Researcher: The target is a bacterial DUF2344 domain-containing protein: MPKHRLAFSKADTAKFISHLDLMRTFQRSFLRAGIAIKHTEGFNPHAFVSIPLPLSVGFSSGCEVLECQVLDTPLDQVPAKMNAALPAGITIQRCYEAVRPVKELCYVNYIVTLEYEAGAPFGAESAIRDLLARDCLVMTKRSKKAKSGFTEVDLIPLIARATVEERRDTIALDLVLRAQNPGLNPELVVAAIREHCPDAAPDFVIFHRRAVLDGQFQTWE

The starting design is a 65-residue minibinder: MSKEEKELEEQIEYDIEVFKQLVPLLIAKKNGDDKYDKGDDQIYSPEQVLFQLKNFLRHIERKYQ

Predicted starting complex, target first:
């Protein structure tokens, strides 16, 4: 049986919906939309959906992917039916047969906007650019898997591209980061800025996942 | 109630519901309890919790300007 994918955006207040609540939202929405999909087996079966590359809470995206198996509904009817049932901020763009394996999803392009209430500090753009241009940038993060509760990560091998551009009151980071094996969450990049460049620490941060890419930096779909 | 007023109330109610779900998530992340969000196994520091709250409130501020 072929698997199917729904390409969707997550924006507005919906960007603060957790991964678990997003999954539950999709499950309820398939039922409300009258779209039959494959269910889990066992005592309390429910609609089987998965998101191969989960998005962190507070991030927006126009390139999210949900996997499922649509049983009877023609795929070209799925977006309109789901969009009538989904809450504001979650929009299905298309539904298609899953062909390319998830393992070919190698990079994620993020736009990270650093906001400053008093405007971008003098020298902040250069300090951040120099930080991300180092040979090595080791950060410590908490991890349940590590015996000590912490693991060390060198960010530099996980950053395929980093462009830093000052705008009026913001600094925009255009980042291409490893998606998996291991992946790099841009929250850790911002943490590195706060730790190493405290004068450039932002007051607010906007995270946007712009694209998911294969190993040749082409759009993965 | 006008259509515009009803739509605004629905937006606010939705945003409140999202916030109600965000609070236990942040508590779980701070405590390292991953049953609320298996897609992100990161344990949040106090600074990360604060930034999530600030970002939510900033979003609400902008949305209703």
């Amino acid at each position: 049986m072929p698997k199917h994918r729904l390409a969707f955006s997550k924006a507005d207040t919906a960007k603060f919906i957790s991964h678990l609540d997003l999954m539950r939202t999709f499950q309820r929405s398939f039922l409300r939309a009258g779209i039959a999909i494959k269910h889990t087996e066992g005592f309390n079966p429910h609609a089987f959906v998965s998101i191969p590359l989960p998005l962190s809470v507070g991030f927006s995206s126009g390139c999210e992917v949900l996997e499922c198996q649509v049983l009877d509904t023609p795929l070209d009817q799925v977006p309109a039916k789901m969009n009538a049932a989904l809450p504001a901020g979650i929009t299905i763009q298309r539904c298609y047969e899953a062909v390319r394996p998830v393992k070919e999803l190698c990079y994620v392009n993020y736009i990270v906007t650093l906001e400053y209430e008093a405007g971008a500090p003098f020298g902040a753009e250069s300090a951040i650019r120099d930080l991300l241009a180092r040979d090595c940038l080791v950060m410590t993060k908490r991890s349940k898997k590590a015996k000590s509760g912490f693991t060390e990560v060198d960010l530099i091998p996980l950053i395929a591209r980093a462009t830093v551009e000052e705008r009026r009151d913001t600094i925009a980071l255009d980042l291409v980061l490893r998606a998996q094996n291991p992946g790099l969450n841009p929250e850790l990049v911002v943490a590195a800025i706060r730790e190493h460049c405290p004068d450039a620490a932002p007051d607010f941060v906007i995270f946007h996942r712009r694209a998911v890419l294969d190993g040749q930096f082409q759009t993965w779909e | 109630m006008s259509k515009e007023e009803k739509e605004l109330e629905e937006q606010i109610e939705y945003d409140i519901e999202v916030f109600k779900q965000l609070v236990p998530l942040l508590i779980a992340k701070k405590n390292g309890d991953d049953k609320y969000d298996k897609g992100d196994d990161q344990i949040y520091s106090p600074e990360q919790v604060l930034f999530q709250l600030k970002n939510f409130l900033r979003h609400i501020e902008r949305k209703y300007q």

How does it sit?

Modeller: Structures and outcomes here all come from prediction, not measurement. The binder has two helices joined by a long loop. In the first helix, Y14 lies against target P87, V18 against target T13, F16 and I17, and L25 against target S18 and V57. The loop reaches target H19, R142 and K144. The second helix runs past the target's D203–V205 strand to its E115, D12 and T13.

Researcher: Take D34N/F51N/Q52K. Loop residue D34 has no lasting contact. In the second helix, F51 covers target R194 and D203–V205, and Q52 hydrogen-bonds to the target's V57 backbone. Is this mutant better, worse or the same?

Modeller: Better, by prediction, so it becomes the running best. K52 keeps the backbone bond and adds a salt bridge to target E187. N51 only grazes target R194, and N34 stays free. The new charge pair may explain the gain, though the three mutations arrive together.

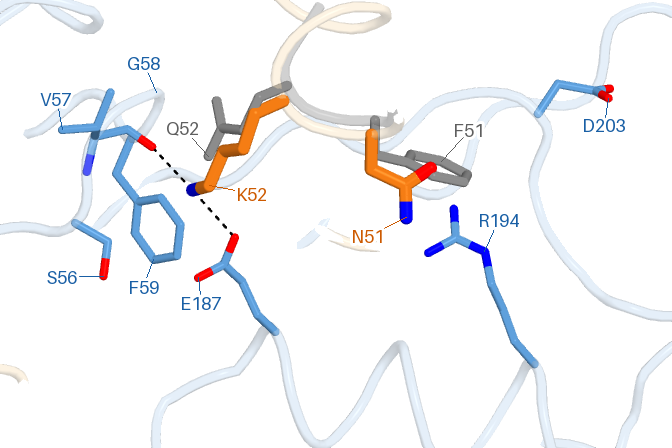
Binder Q52K and F51N near target V57, E187 and R194, with old side chains gray, new ones orange and target residues blue. In every panel, a dashed line is a polar contact in that particular model; the discussion ignores those that don't recur across predictions.

Researcher: Loop residue K38 brushes target H19 and P54, and second-helix I60 brushes target T13. What is the expected affinity change for K38E/I60L?

Modeller: None to speak of, and the running best stands. E38 hydrogen-bonds to the target backbone at H19 and L20, while L60 makes no lasting contact. Binder Y36 loses its hold on target L20, so one set of loop contacts may simply replace another.

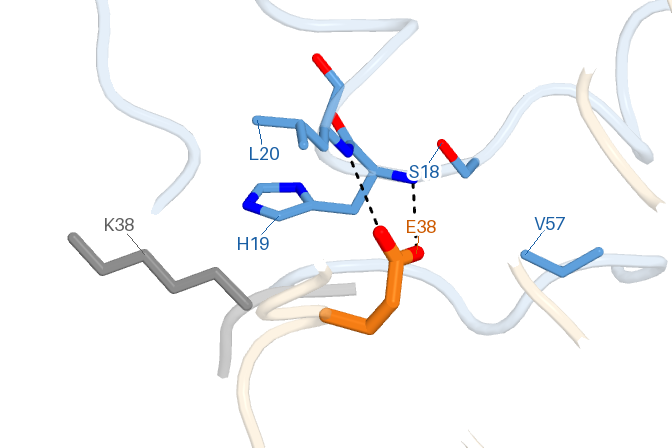
Binder K38E beside target S18, H19 and L20.

Researcher: Would Y36N/K52S hurt binding? Y36 rests on target L20, with a bond between their backbones, and K52 holds target V57 and E187.

Modeller: Yes, it's predicted to hurt a great deal. N36 disengages and S52 only skims target F16. Serine lacks lysine's reach and charge, and asparagine offers little to a leucine, so either could be responsible.

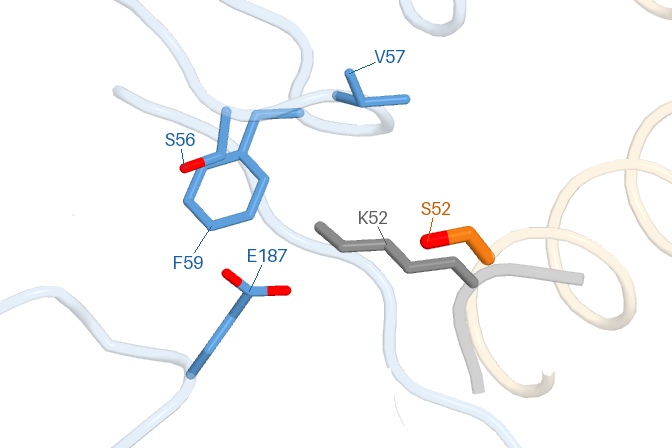
Binder K52S near target V57 and E187.

Researcher: V18 nestles among target T13, F16 and I17. K52 links target V57 and E187, while N55, further along the second helix, touches target F16 and bonds to the V205 backbone. Suppose V18Q/K52G/N55D were introduced. What would happen?

Modeller: Binding would probably weaken sharply. Q18 trades nonpolar contact for a bond to the target's T13 backbone, and G52 loses both links. D55 pairs with target K15 but gives up the V205 bond, plausibly because aspartate has no amide to donate it. The new salt bridge seems poor compensation.

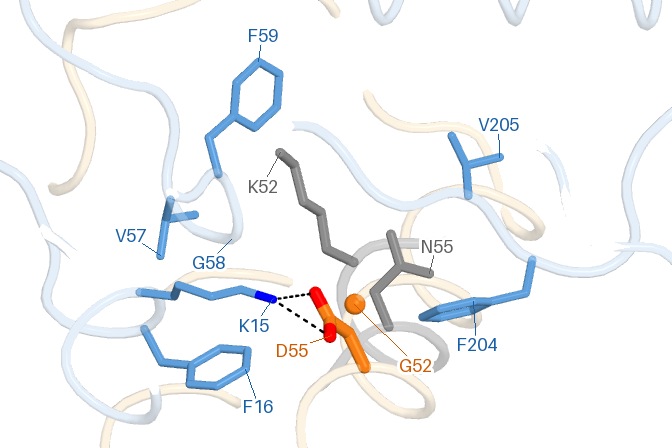
Binder N55D and K52G near target K15, F16, V57 and V205.

Researcher: V18 sits on that same patch, K38 brushes target H19 and P54, and second-helix R58 pairs with target E115 while lying across F204. How does V18P/K38E/R58L compare with the running best?

Modeller: Far worse, in the prediction. P18 loses target I17, and L58 keeps target F204 but cannot form the salt bridge. E38 again bonds to the target's H19 backbone. Since it appeared in a neutral mutant, the likelier causes are the lost charge and a proline disturbing the first helix.

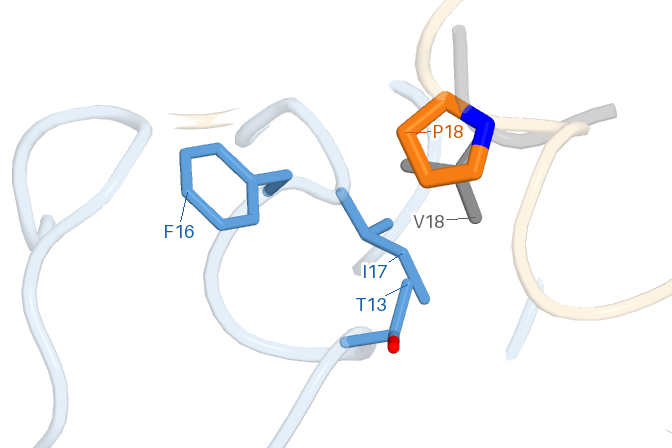
Binder V18P against target T13, F16 and I17.

Researcher: In the loop, K38 has only those glancing contacts and Q42 has no regular partner. What affinity change is expected from K38P/Q42Y?

Modeller: A predicted increase, and this becomes the running best, retaining D34N/F51N/Q52K. P38 settles against target H19, and Y42 against target N185 and E187. Binder D37 also bonds to the target's H19 backbone. Proline may stiffen the loop while tyrosine covers more surface, but their shares can't be separated.

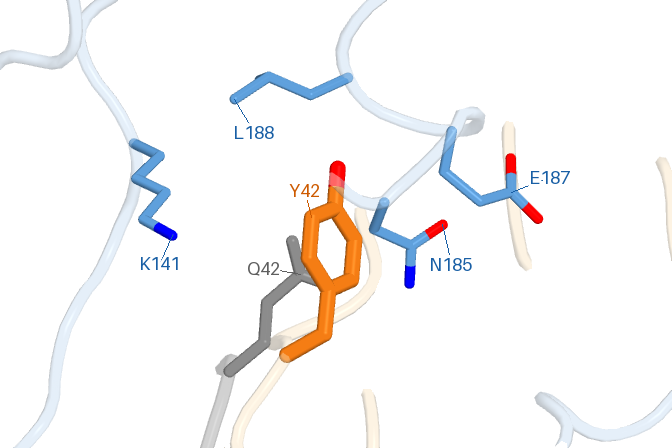
Binder Q42Y beside target N185, E187 and L188.

Researcher: Would D37S/R58H hurt? D37 touches target H19 and bonds to its backbone, and R58 engages target E115 and F204.

Modeller: Yes, it's predicted to hurt badly. S37 lets go, and the binder sits differently. H58 keeps target F204 but makes only a hydrogen bond to E115, as suits a shorter, mostly uncharged side chain. Weakening two distant anchors may unsettle the whole fit.

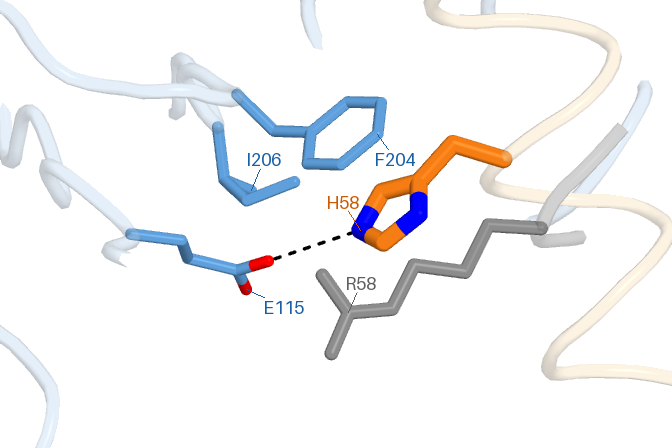
Binder R58H near target E115, F204 and I206.

Researcher: Suppose the running best took Y14F/D37S/R58H. Besides those contacts at D37 and R58, Y14 touches target T13 and P87 and bonds to the A88 backbone.

Modeller: Binding would probably weaken greatly again. F14 keeps target T13 and P87 and adds A14, but without a hydroxyl it loses the A88 bond. S37 and H58 behave as before. That pair already fares so poorly that this says little about Y14F.

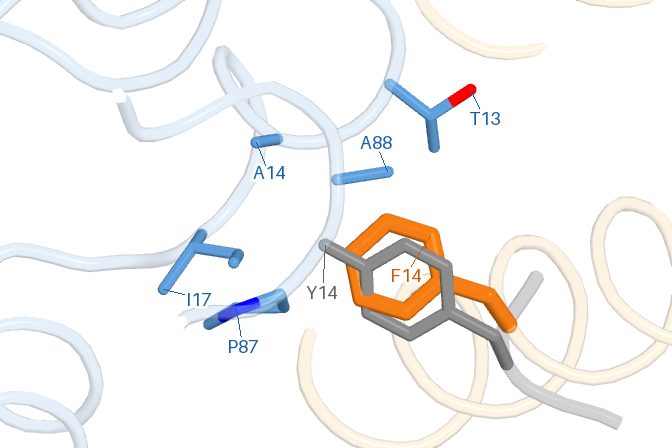
Binder Y14F near target T13, A14, P87 and A88.

Researcher: V18 contacts target T13, F16 and I17, while L26, also in the first helix, stays clear of the target. Is V18L/L26A better, worse or the same?

Modeller: Much worse, as modelled. L18 loses target F16, and binder Y14, L22 and L25 each lose a contact too. Leucine may fit this spot poorly and displace the helix. A26 touches nothing on the target, though an effect on the binder's own fold is possible.

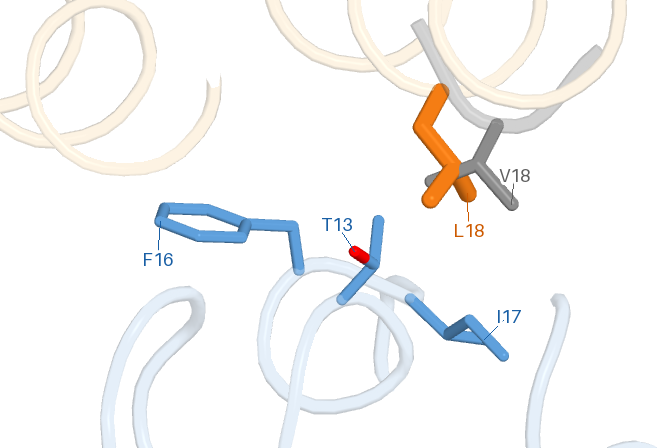
Binder V18L beside target T13, F16 and I17.

Researcher: In the current running best, N51 rests on target V205 and bonds to its backbone, and R58 holds target E115 and F204. What is the expected affinity change for N51F/R58H?

Modeller: A predicted decrease. F51 touches target R194 and V205 but cannot make the backbone bond, and H58 again replaces the salt bridge with a hydrogen bond. The drop is smaller than with D37S/R58H, which hints that D37 matters.

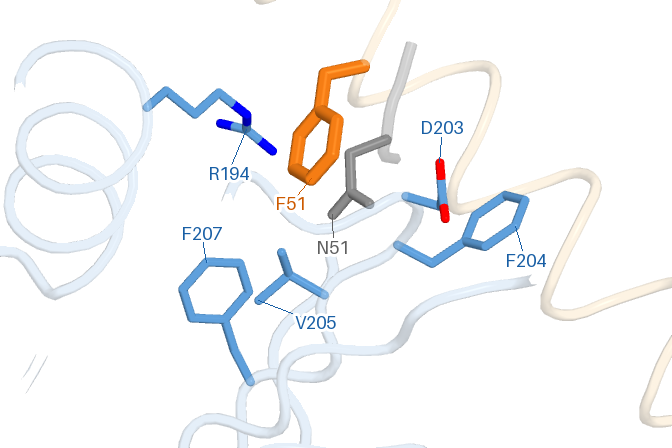
Binder N51F near target R194, F204 and V205.

Researcher: Would Y14F/R58H/H59F hurt? Y14 bonds to target A88 and R58 pairs with target E115. Its neighbour H59 touches target D12 and T13, bonding to both the side chain and backbone of T13.

Modeller: Yes, it's predicted to hurt. F14 lies on target T13, I17 and P87, and F59 spreads over target D12, T13, K15 and F16, but neither ring makes its predecessor's hydrogen bonds. H58 also lacks the salt bridge. Wider nonpolar contact apparently doesn't repay those losses.

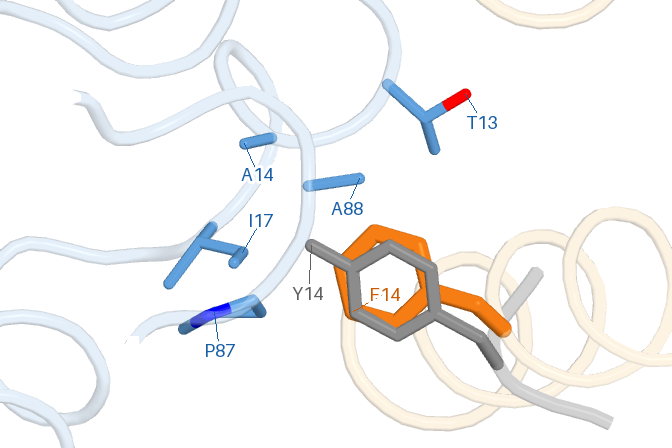
Binder Y14F near target T13, I17, P87 and A88.

Researcher: Loop residue I43 leans on target R142 and S143, and N51 on target V205, with its backbone bond. Suppose I43V/N51Y were introduced?

Modeller: Binding would probably weaken. V43 keeps both neighbours and adds target K144, while Y51 still bonds to target V205 but sits less snugly on it. Binder K30 and G32 lose their bonds to target R142 and K144, so the loop may be less secure. The mutated residues' own contacts don't clearly explain the drop.

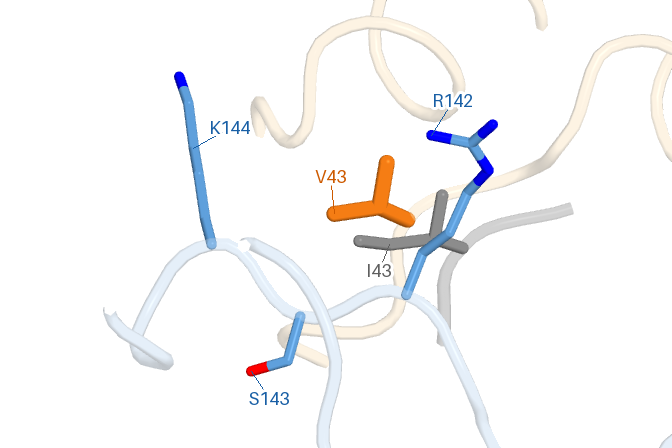
Binder I43V beside target R142, S143 and K144.

Researcher: Y14 engages target T13, P87 and A88, second-helix F56 touches target F16, and R58 holds target E115 and F204. Where does Y14V/F56Y/R58K stand against the running best?

Modeller: It's predicted to be far worse. V14 reaches only target T13, and Y56 stays on target F16. K58 preserves the salt bridge but loses target F204, suggesting that arginine's flat end offers something beyond charge. The missing ring at binder position 14 is an equally plausible cause.

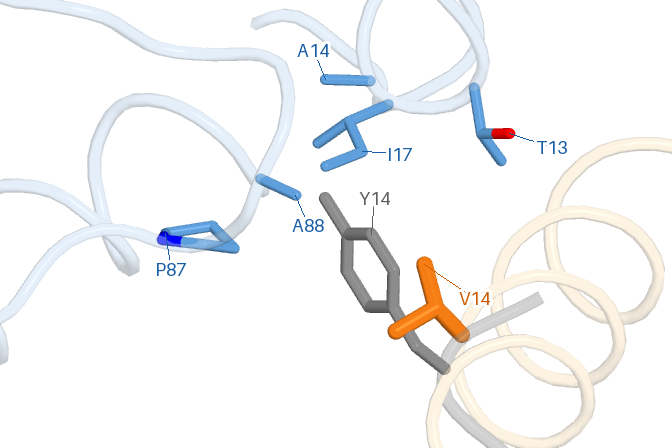
Binder Y14V near target T13, P87 and A88.

Researcher: L25 lies on target S18 and V57, and N51 bonds to target V205. Nearby, K54 touches target F204 and bonds to the D203 backbone. What affinity change is expected for L25F/N51G/K54R?

Modeller: Hardly any is predicted, so the running best stays. F25 and R54 reproduce the old contacts with similar chemistry. G51 contacts nothing, which suggests N51's bond is dispensable, unless the other mutations make up for it.

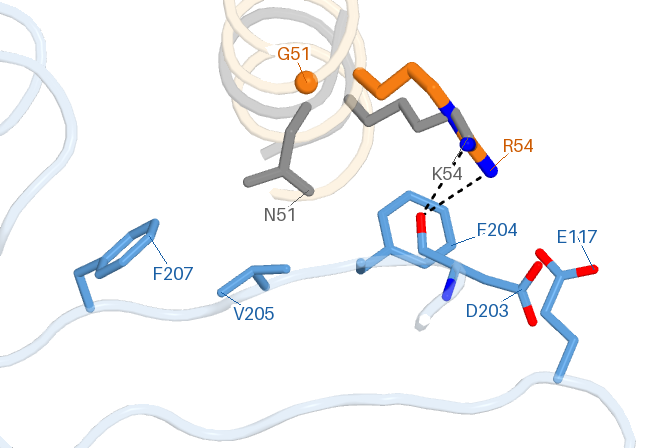
Binder K54R and N51G near target D203, F204 and V205.

Researcher: Would Y14E/D15S/Y42F hurt? Y14 holds target T13, P87 and A88, adjacent D15 bonds to target T13, and Y42 covers target N185 and E187.

Modeller: Yes, the predicted loss is large. E14 and S15 both disengage, the binder repositions, and F42 ends up against target P54, L55 and S56. Losing two neighbouring first-helix anchors could explain this, though the missing hydroxyl at binder position 42 may contribute.

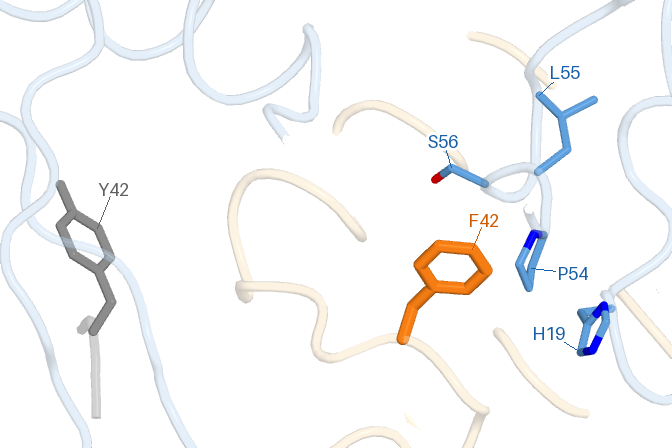
Binder Y42F near target P54, L55 and S56, with the old binder overlaid on the new pose.

Researcher: Suppose we take L25S/N51V, where L25 lies on target S18 and V57 and N51 bonds to target V205. What happens to binding?

Modeller: It would probably weaken. S25 just skims target S18, and V51 just skims target R194. Since the mutant with F25 and G51 holds up, lost nonpolar bulk at binder position 25 is a reasonable suspect, although valine could also be awkward at 51.

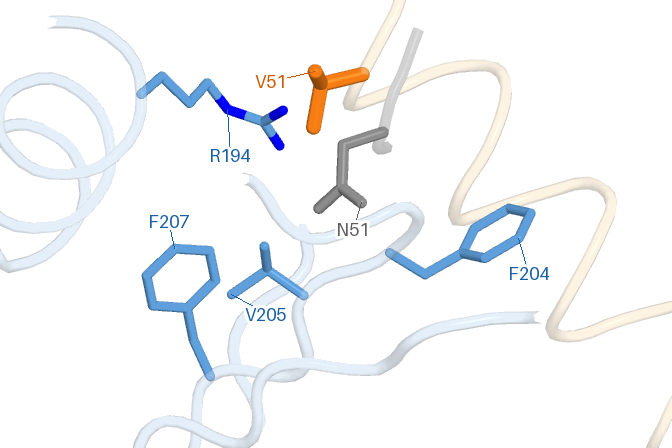
Binder N51V near target R194, F204 and V205.

Researcher: Which design is best overall?

Modeller: The one carrying D34N/K38P/Q42Y/F51N/Q52K. It is predicted to bind better than the start, with a confidently modelled interface: MSKEEKELEEQIEYDIEVFKQLVPLLIAKKNGDNKYDPGDDYIYSPEQVLNKLKNFLRHIERKYQ

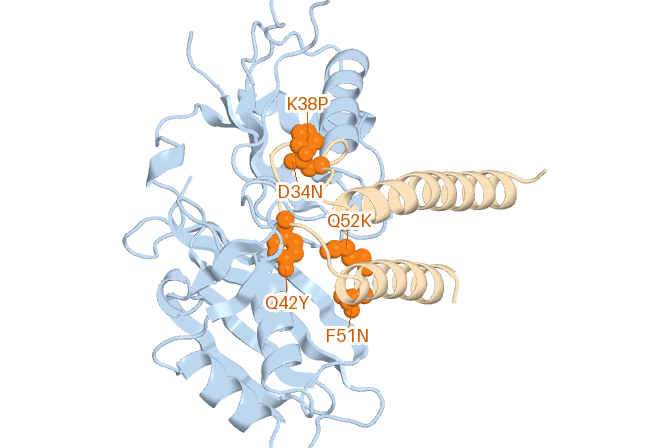
The final complex, with the target pale blue, the binder pale orange and side chains that differ from the start as orange spheres.

Researcher: What does this target want from a binder?

Modeller: Every mutant combines mutations, so single-position preferences are inferences. On the binder's first helix, the predictions favor tyrosine at 14 for target P87 and A88, aspartate at 15 for T13, compact valine at 18 for F16 and I17, and leucine or phenylalanine at 25 for S18 and V57.

In the loop, they favor aspartate at 37 and proline at 38 beside target H19, and tyrosine at 42 over N185 and E187. On the second helix, they favor lysine at 52 for target V57 and E187, arginine at 58 for E115 and F204, and hydrogen-bonding asparagine at 55 and histidine at 59 for V205 and T13. Binder position 54 appears to accept lysine or arginine, and 51 asparagine or glycine.

They disfavor shortening or neutralizing binder residues 52 and 58, removing the ring at 14, putting glutamine, proline or leucine at 18, and placing serine at 25 or 37.